Client: A tyrosine sits on a helix beside the strands of this site. The target is UPF0250 protein E2O56_02265 from Pseudomonadota, and the binder is an antibody Fv.

Target sequence: MSKQESVFEFPCEFPIKVVGKAAPSFQTTIMDIVRRHVPDLTEDSVRSTGSKKGKFVSLTITIVATGREQLDSIYRDLSSCDSVLMAL

Starting design: VH: QVQLEQSGAEVKKPGSSVKVSCKASGPSALGYWISWVRQAPGQGLEWMGRILPIVGKTNYAQKFQGRVTFTADKSTATSYMELRSLKSEDTAVYYCARHGLPEFDGDGEVWGLGTTVTVSS VL: DIVMTQSPLSLPVIPGEPASISCRSSQSLVNSDGDNILDWYLQKPGQSPQLLIYLASDRVSGVPDRFSGSGSGTDFTLTISRVEAEDVGVYYCLQSLPKSDPTFGGGTKLEIK

This is the structural model for those sequences.
Amino acid sequence: MSKQESVFEFPCEFPIKVVGKAAPSFQTTIMDIVRRHVPDLTEDSVRSTGSKKGKFVSLTITIVATGREQLDSIYRDLSSCDSVLMAL
Amino acid sequence: QVQLEQSGAEVKKPGSSVKVSCKASGPSALGYWISWVRQAPGQGLEWMGRILPIVGKTNYAQKFQGRVTFTADKSTATSYMELRSLKSEDTAVYYCARHGLPEFDGDGEVWGLGTTVTVSS
Amino acid sequence: DIVMTQSPLSLPVIPGEPASISCRSSQSLVNSDGDNILDWYLQKPGQSPQLLIYLASDRVSGVPDRFSGSGSGTDFTLTISRVEAEDVGVYYCLQSLPKSDPTFGGGTKLEIK
Repeated sequence: MSKQESVFEFPCEFPIKVVGKAAPSFQTTIMDIVRRHVPDLTEDSVRSTGSKKGKFVSLTITIVATGREQLDSIYRDLSSCDSVLMAL
Repeated sequence: QVQLEQSGAEVKKPGSSVKVSCKASGPSALGYWISWVRQAPGQGLEWMGRILPIVGKTNYAQKFQGRVTFTADKSTATSYMELRSLKSEDTAVYYCARHGLPEFDGDGEVWGLGTTVTVSS
Repeated sequence: DIVMTQSPLSLPVIPGEPASISCRSSQSLVNSDGDNILDWYLQKPGQSPQLLIYLASDRVSGVPDRFSGSGSGTDFTLTISRVEAEDVGVYYCLQSLPKSDPTFGGGTKLEIK
């Protein structure tokens, strides 16, 4: 039937998925970007999955989103980052 | 399974505009780029641009800059392509596509079935 | 824009025989990481395009292994080792280098003799 895409009610738990080339500095770079808007972000908030051929890594960073402007700012900064192939 | 449902066929006069919808069903596609690609009758594929619905970020192909607008309604998981100042050469099938990264299992590319837009006087 | 030139424009094939489709770009498709940013699509009659090959040579999951991609730089080839009736349609290459708008090749129509 119809899919209920959520109307965001803040605060909410929000998983940010970021994909880039596998590189030693990738996670640190992305976490620094997200931390600008989520100052209490810890390494416990992130999960990492490699692609099937090992060329790419997907990070899932779960935050407690406090508003729409916060999310917009995070995604804008992520999409400006050269290391980011995709931000979901 | 994600599916992309596009709005129905349209017949338009030159000089008017058209707005084509692309609705995702299934798991959310808000954080995926949605591209728009068109195909004139008997012709090849032409990339028009893309939108990232969760933040509304857009990139437009240079050919369409100033004539096309992409928008998204996050509450309905629907993206829109509006093409203005229509000409007969804009007669085409208009596709939306959700991009993934095929190196990750289950993260494939999904295309809508296309929306036929006919521009005639 | 990067111009993508495909040949042949039309390719009639007997079922069971091989087929080869060429795609040539006006500039190198190698990105800063050494990857060839070239994809191959098939559009079967009456259907939307579907991705077959990405990064010049990598098959999408579920694409039969009779499809293979090769080449680098400006010259790329899609090969079908034994054409089946279901392979008919128009094949497109696509470049998606970050510094330019993505552009498709003009297409190659594969048809059964």

Consultant: Every structure and binding effect here is predicted by computer, not measured. H: and L: mark the binder's heavy and light chains, and unprefixed residues, like that Tyr75, are the target's. Numbering is sequential along each chain.

Client: True or false: H:valine 55 to isoleucine with L:aspartate 35 to valine costs binding.

Consultant: False; predicted binding improves, making this the running best. In CDR-H2, H:Val55 only grazes Tyr75, whereas the larger H:Ile55 packs against Phe8, Phe14 and Tyr75, its backbone hydrogen-bonding to Arg68. In CDR-L1, L:Val35 trades salt bridges with Lys21 and Lys55 for packing on Lys21 and Leu85. The binder shifts, and L:Asn31 and L:Ser32 gain hydrogen bonds to Asp82. Neither substitution can take sole credit.

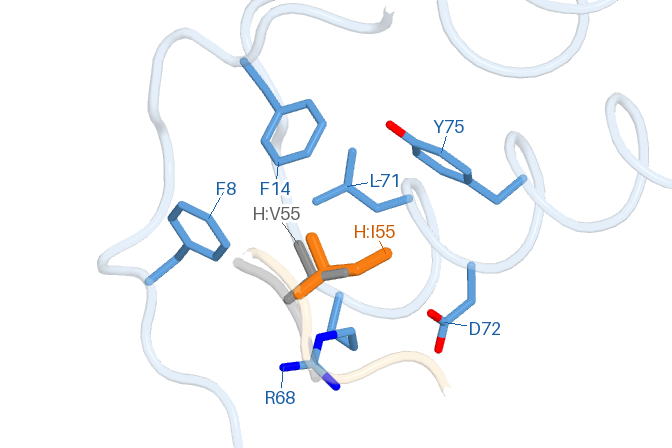
H:valine 55 to isoleucine near Phe8, Phe14 and Tyr75, with the old binder laid onto the new pose, the old side chain gray, the new orange and the target's residues blue. Each close-up shows one of several predicted models, with close polar atoms joined by dashes; a bond that most other predictions lack is treated as absent in the text.

Client: What would you expect from H:glutamate 103 to tyrosine with L:tyrosine 54 to phenylalanine?

Consultant: Probably no change, so neither is kept. In CDR-H3, H:Glu103 skims Ser51, Lys52 and Phe56, while H:Tyr103 rests against Val19, Phe56 and Met86. The pose moves and H:Phe104 leaves Phe56, perhaps offsetting the new contacts. Framework position L:54 makes no lasting contact either way.

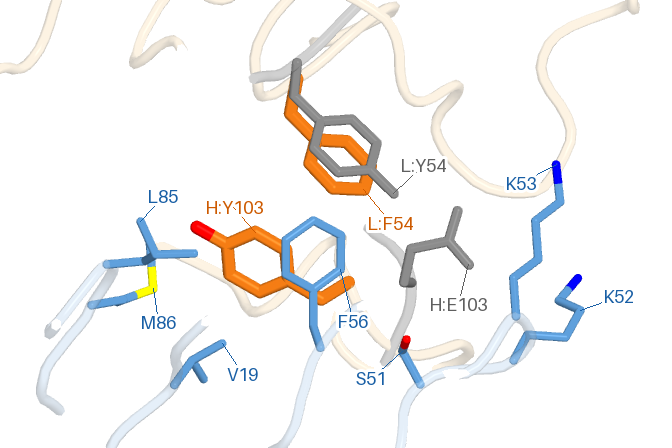
H:glutamate 103 to tyrosine and L:tyrosine 54 to phenylalanine, with Val19, Phe56 and Met86.

Client: Gain, loss or no change from L:aspartate 58 to threonine?

Consultant: No predicted change, and the running best stands. This CDR-L2 residue exchanges a salt bridge with Lys55 for a light touch on Phe56, suggesting the bridge is dispensable.

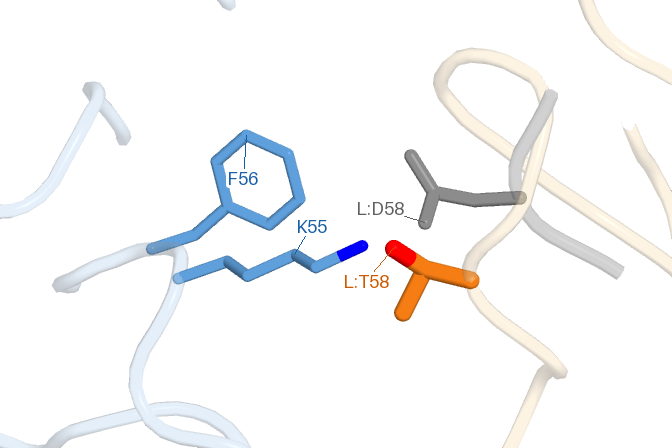
L:aspartate 58 to threonine beside Lys55 and Phe56.

Client: Say whether H:isoleucine 55 to glutamine hurts or helps.

Consultant: It hurts predicted binding. The variant cannot be placed reliably, so its contacts are unknown. A polar amide plausibly suits the rings of Phe8, Phe14 and Tyr75 less well than isoleucine does.

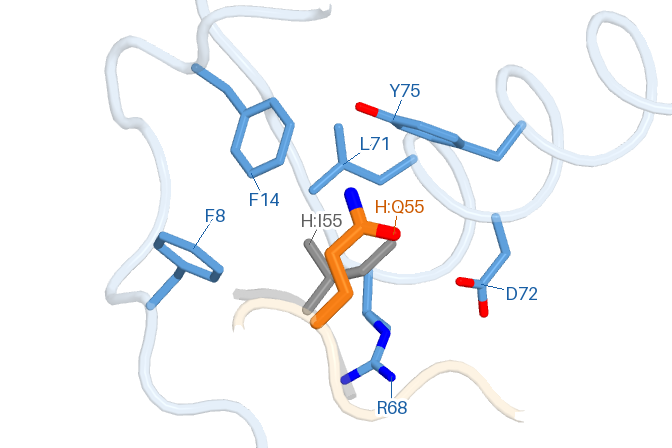
H:isoleucine 55 to glutamine, with Phe8, Phe14 and Tyr75.

Client: Your verdict on H:tyrosine 32 to methionine with L:serine 32 to proline: help, hindrance or neither?

Consultant: Neither, as modelled, so both are left behind. In CDR-H1, H:Met32 gives up the tyrosine's contact with Leu88. L:Pro32 lies against Asp82 without serine's hydrogen bonds. The binder repositions, which may compensate.

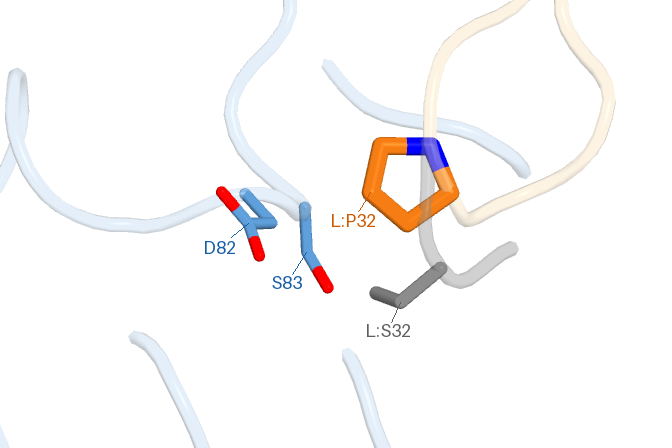
L:serine 32 to proline beside Asp82 and Ser83.

Client: True or false: L:aspartate 33 to leucine costs binding.

Consultant: True, predicted binding falls. L:Asp33 packs against Lys21, bonds to it through its backbone and hydrogen-bonds to Ser83. Leucine instead leans on Asp82, Ser83 and Leu85, while L:Asn31 and L:Ser32 each lose a hydrogen bond to Asp82. Hydrophobic contact seems a poor replacement for this polar network.

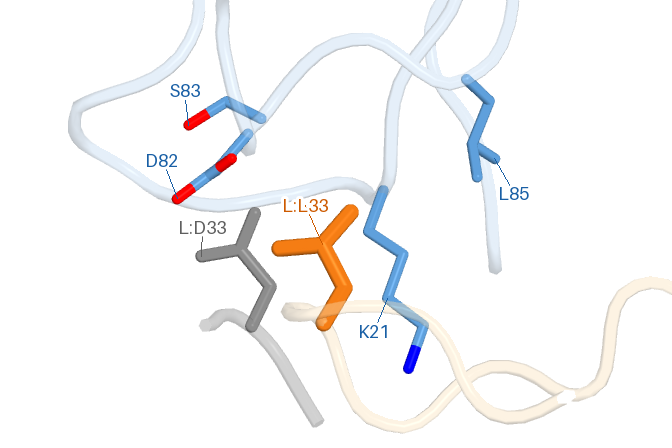
L:aspartate 33 to leucine among Lys21, Asp82, Ser83 and Leu85.

Client: What would L:serine 32 to aspartate do to binding, if anything?

Consultant: It is expected to weaken it. Serine's hydrogen bonds to Asp82 give way to one negative charge pressed against another. Since proline is tolerated in its paired step without those bonds, repulsion is the likelier cause.

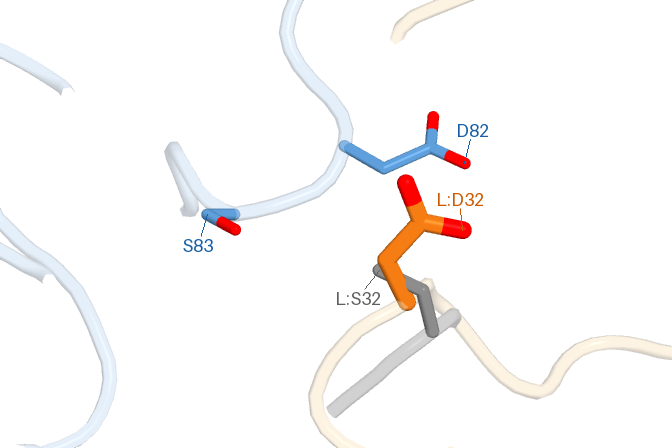
L:serine 32 to aspartate beside Asp82 and Ser83.

Client: Gain, loss or no change from L:serine 61 to glycine?

Consultant: No computed change, so serine stays. Neither residue holds a contact with the target from this part of CDR-L2.

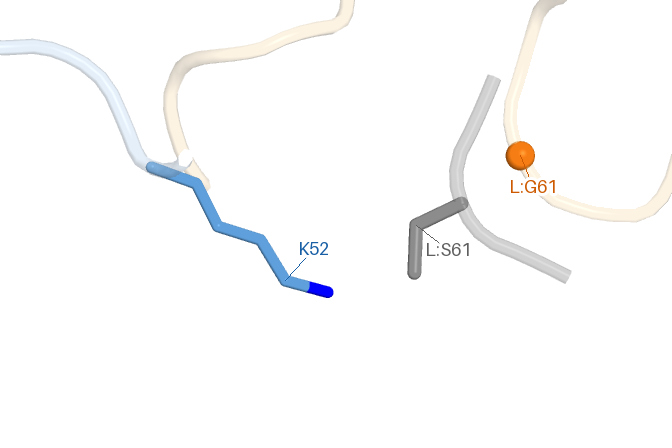
L:serine 61 to glycine, with Lys52.

Client: Does L:asparagine 31 to aspartate hurt or help?

Consultant: It hurts predicted binding badly. L:Asn31 hydrogen-bonds to the backbone of Asp82. Aspartate's side chain cannot donate such a bond and would bring negative charge near that acid. This is inference, as the variant has no trustworthy pose.

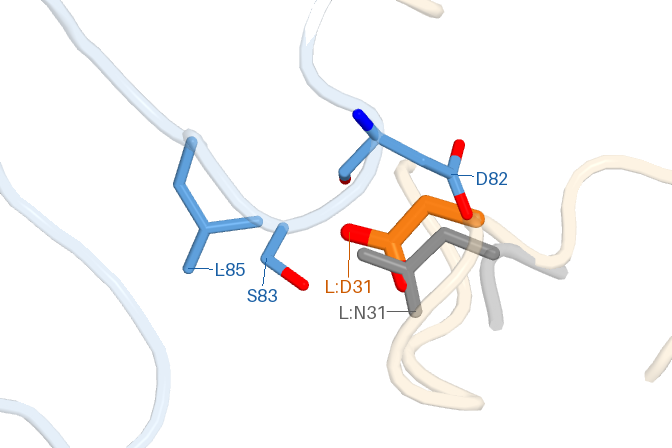
L:asparagine 31 to aspartate near Asp82, Ser83 and Leu85, with the variant laid onto the earlier design's pose.

Client: Are H:tryptophan 33 to tyrosine and H:leucine 52 to tryptophan together a help, a hindrance or neither?

Consultant: Neither, in the predictions, and they are not kept. H:Trp33's hydrogen bond to the Ala87 backbone and H:Leu52's packing against Tyr75 both fade to glancing contacts. The contacts do not explain why this is tolerated.

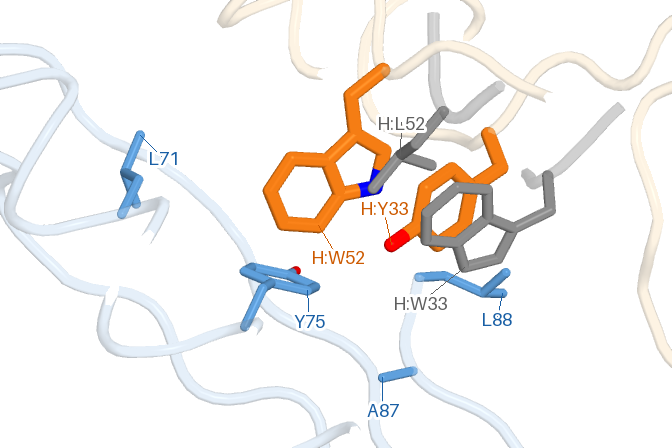
H:tryptophan 33 to tyrosine and H:leucine 52 to tryptophan, with Tyr75 and Ala87.

Client: True or false: H:glycine 31 to arginine with H:histidine 99 to aspartate costs binding.

Consultant: False; the predicted gain is large, and both join the running best. H:Gly31 in CDR-H1 just brushes Leu88, whereas the long arginine lies against Pro15. H:His99 in CDR-H3 has no stable contact, and aspartate scarcely reaches Met86. Elsewhere, H:Lys57 meets Arg76 and H:Glu103 regains Phe56. These modest changes do not fully explain the gain or show which substitution drives it.

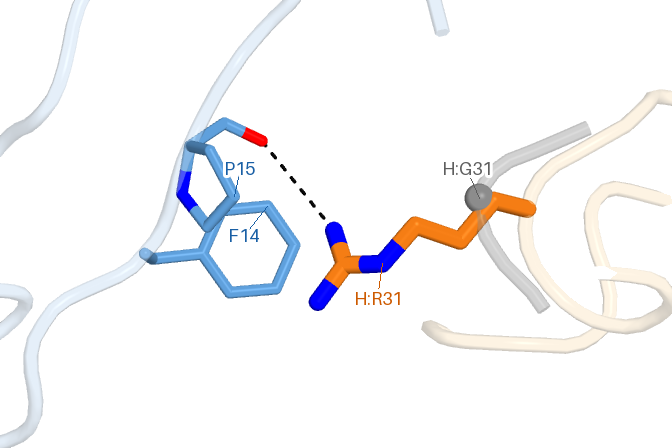
H:glycine 31 to arginine beside Phe14 and Pro15.

Client: What do you expect from H:glycine 56 to aspartate with H:aspartate 105 to glutamate?

Consultant: Probably nothing; the running best stands. Position H:56 only skims Arg68 either way, and neither acid at H:105 holds a contact. H:Asp107 gains a salt bridge with Lys17, while H:Lys57 leaves Arg76 and H:Lys74 leaves Val7, possibly an even trade.

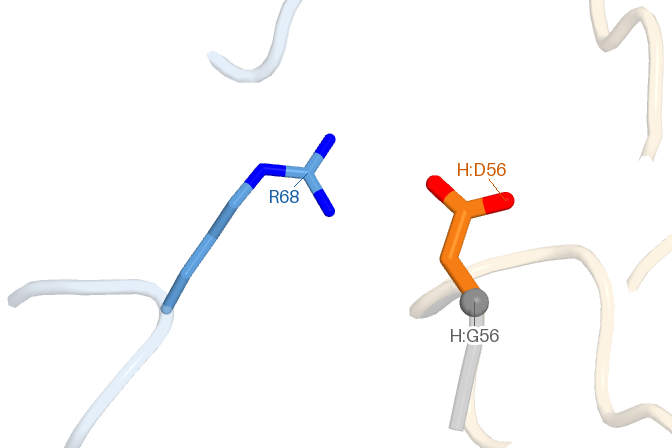
H:glycine 56 to aspartate beside Arg68.

Client: Gain, loss or no change from H:aspartate 99 to leucine?

Consultant: A predicted loss. Both residues hardly touch Met86, so direct contact does not explain it. H:Arg31 picks up Phe14 and H:Lys57 loses Arg76. Aspartate may act indirectly, through charge or loop shape.

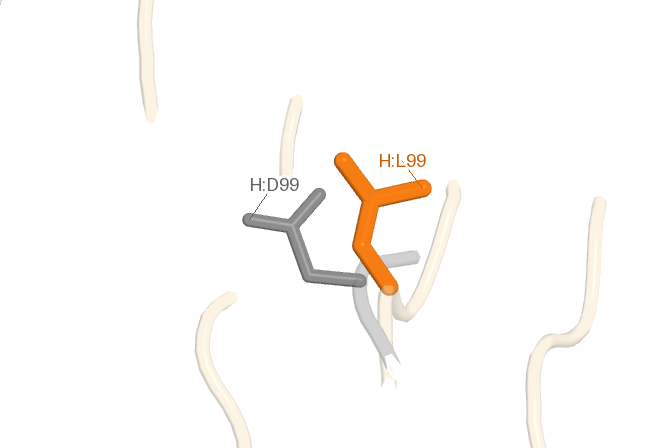
H:aspartate 99 to leucine, with no target residue close enough to draw.

Client: Say whether H:leucine 101 to phenylalanine hurts or helps.

Consultant: It helps predicted binding and enters the running best. Leucine reaches Val19 and Met86 from CDR-H3. The broader ring keeps both and adds Phe56 and Leu85, apparently covering these hydrophobic strands more fully. H:Glu103 loses Phe56, but H:Trp33 gains Leu88, and H:Phe104 adds Thr49 and a backbone hydrogen bond to Lys17.

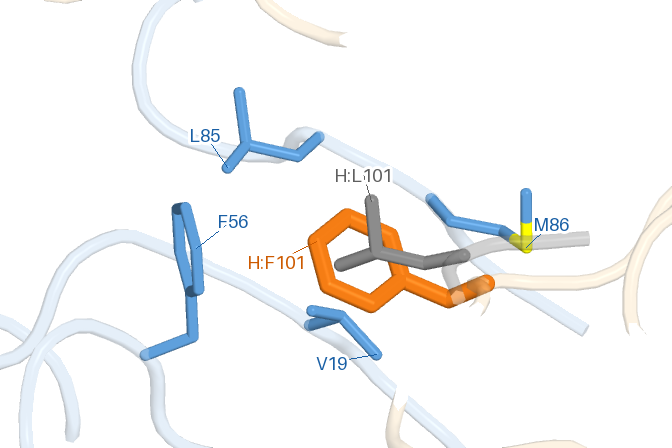
H:leucine 101 to phenylalanine among Val19, Phe56, Leu85 and Met86.

Client: Your verdict on H:aspartate 99 to glutamate?

Consultant: Neither help nor hindrance is predicted, so aspartate stays. Both acids merely graze Met86. With glutamate tolerated and leucine worse, charge or polarity seems to matter more than length.

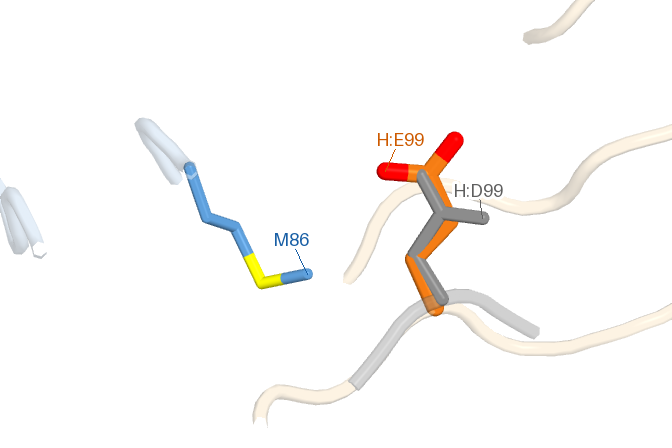
H:aspartate 99 to glutamate near Met86.

Client: True or false: H:isoleucine 55 to glutamine with H:aspartate 105 to tryptophan costs binding.

Consultant: True, modelled binding drops. H:Gln55 keeps the aromatic neighbours but loses Leu71 and the backbone bond to Arg68. H:Trp105 replaces a salt bridge to Lys17 with broad packing, including Val19 and Met86, and a hydrogen bond to Ser58. Meanwhile H:Leu52, H:Ile54 and H:Phe101 lose Tyr75, Phe14 and Met86 respectively. Glutamine is the suspect, given its earlier step alone; tryptophan's own effect is unknown.

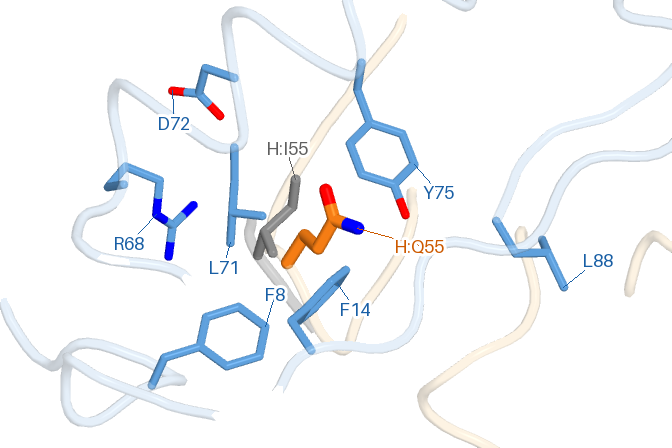
H:isoleucine 55 to glutamine, with Phe8, Phe14, Leu71 and Tyr75.

Client: What would H:phenylalanine 101 to tyrosine with H:phenylalanine 104 to leucine do to binding?

Consultant: Weaken it, by prediction. H:Tyr101 retains only Met86. H:Leu104 keeps Val19, Ser51, Phe56 and the bond to Lys17, but loses Thr49, Gly50, Val57 and Ser58. The hydroxyl may fit a nonpolar patch poorly, and leucine may be too small, but this step cannot separate the two.

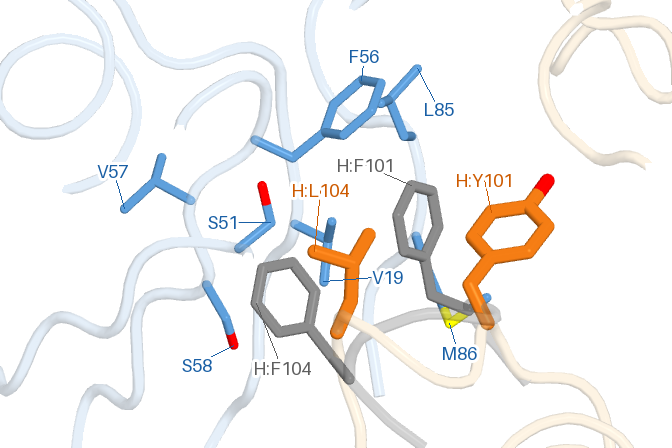
H:phenylalanine 101 to tyrosine and H:phenylalanine 104 to leucine, with Val19, Phe56 and Met86.

Client: Gain, loss or no change from H:lysine 57 to leucine?

Consultant: No change is predicted, so lysine stays. Both rest against Tyr75 from CDR-H2, with leucine touching Asp72 instead of Arg76. The positive charge appears unnecessary.

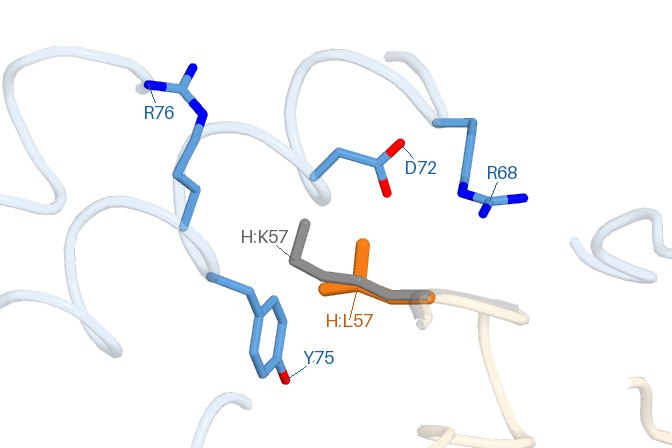
H:lysine 57 to leucine beside Asp72, Tyr75 and Arg76.

Client: Which design ranks best overall?

Consultant: The one combining H:Arg31, H:Ile55, H:Asp99, H:Phe101 and L:Val35. Its predicted binding is far better than the start's, and its interface is modelled with confidence.

Final design: VH: QVQLEQSGAEVKKPGSSVKVSCKASGPSALRYWISWVRQAPGQGLEWMGRILPIIGKTNYAQKFQGRVTFTADKSTATSYMELRSLKSEDTAVYYCARDGFPEFDGDGEVWGLGTTVTVSS VL: DIVMTQSPLSLPVIPGEPASISCRSSQSLVNSDGVNILDWYLQKPGQSPQLLIYLASDRVSGVPDRFSGSGSGTDFTLTISRVEAEDVGVYYCLQSLPKSDPTFGGGTKLEIK

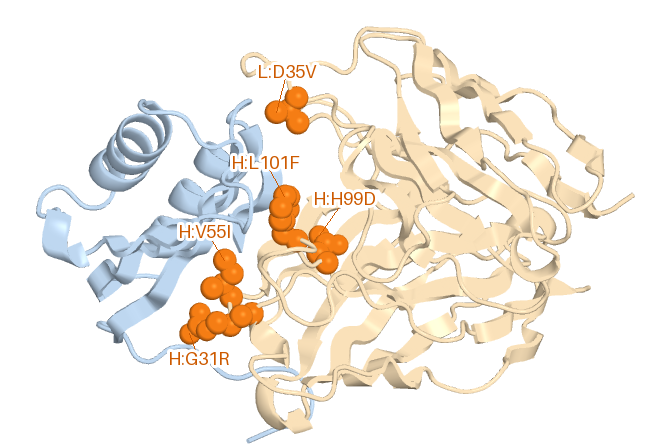
The whole final complex, target pale blue and binder pale orange, with side chains that differ from the start as orange spheres.

Client: What does this target want from a binder?

Consultant: The predictions favor hydrophobic side chains on two patches. Isoleucine at H:55 suits the cluster of Phe8, Phe14, Leu71 and Tyr75, while phenylalanines at H:101 and H:104 cover the strands around Val19 and Phe56. Along Lys21, Asp82 and Ser83, they favor hydrogen-bonding partners, particularly L:Asn31 and L:Asp33. They also favor arginine at H:31 together with an acid at H:99, though the reason is unclear.

They disfavor aspartate at L:31 or L:32 beside Asp82, leucine at L:33 or H:99, glutamine at H:55, and tyrosine at H:101 paired with leucine at H:104.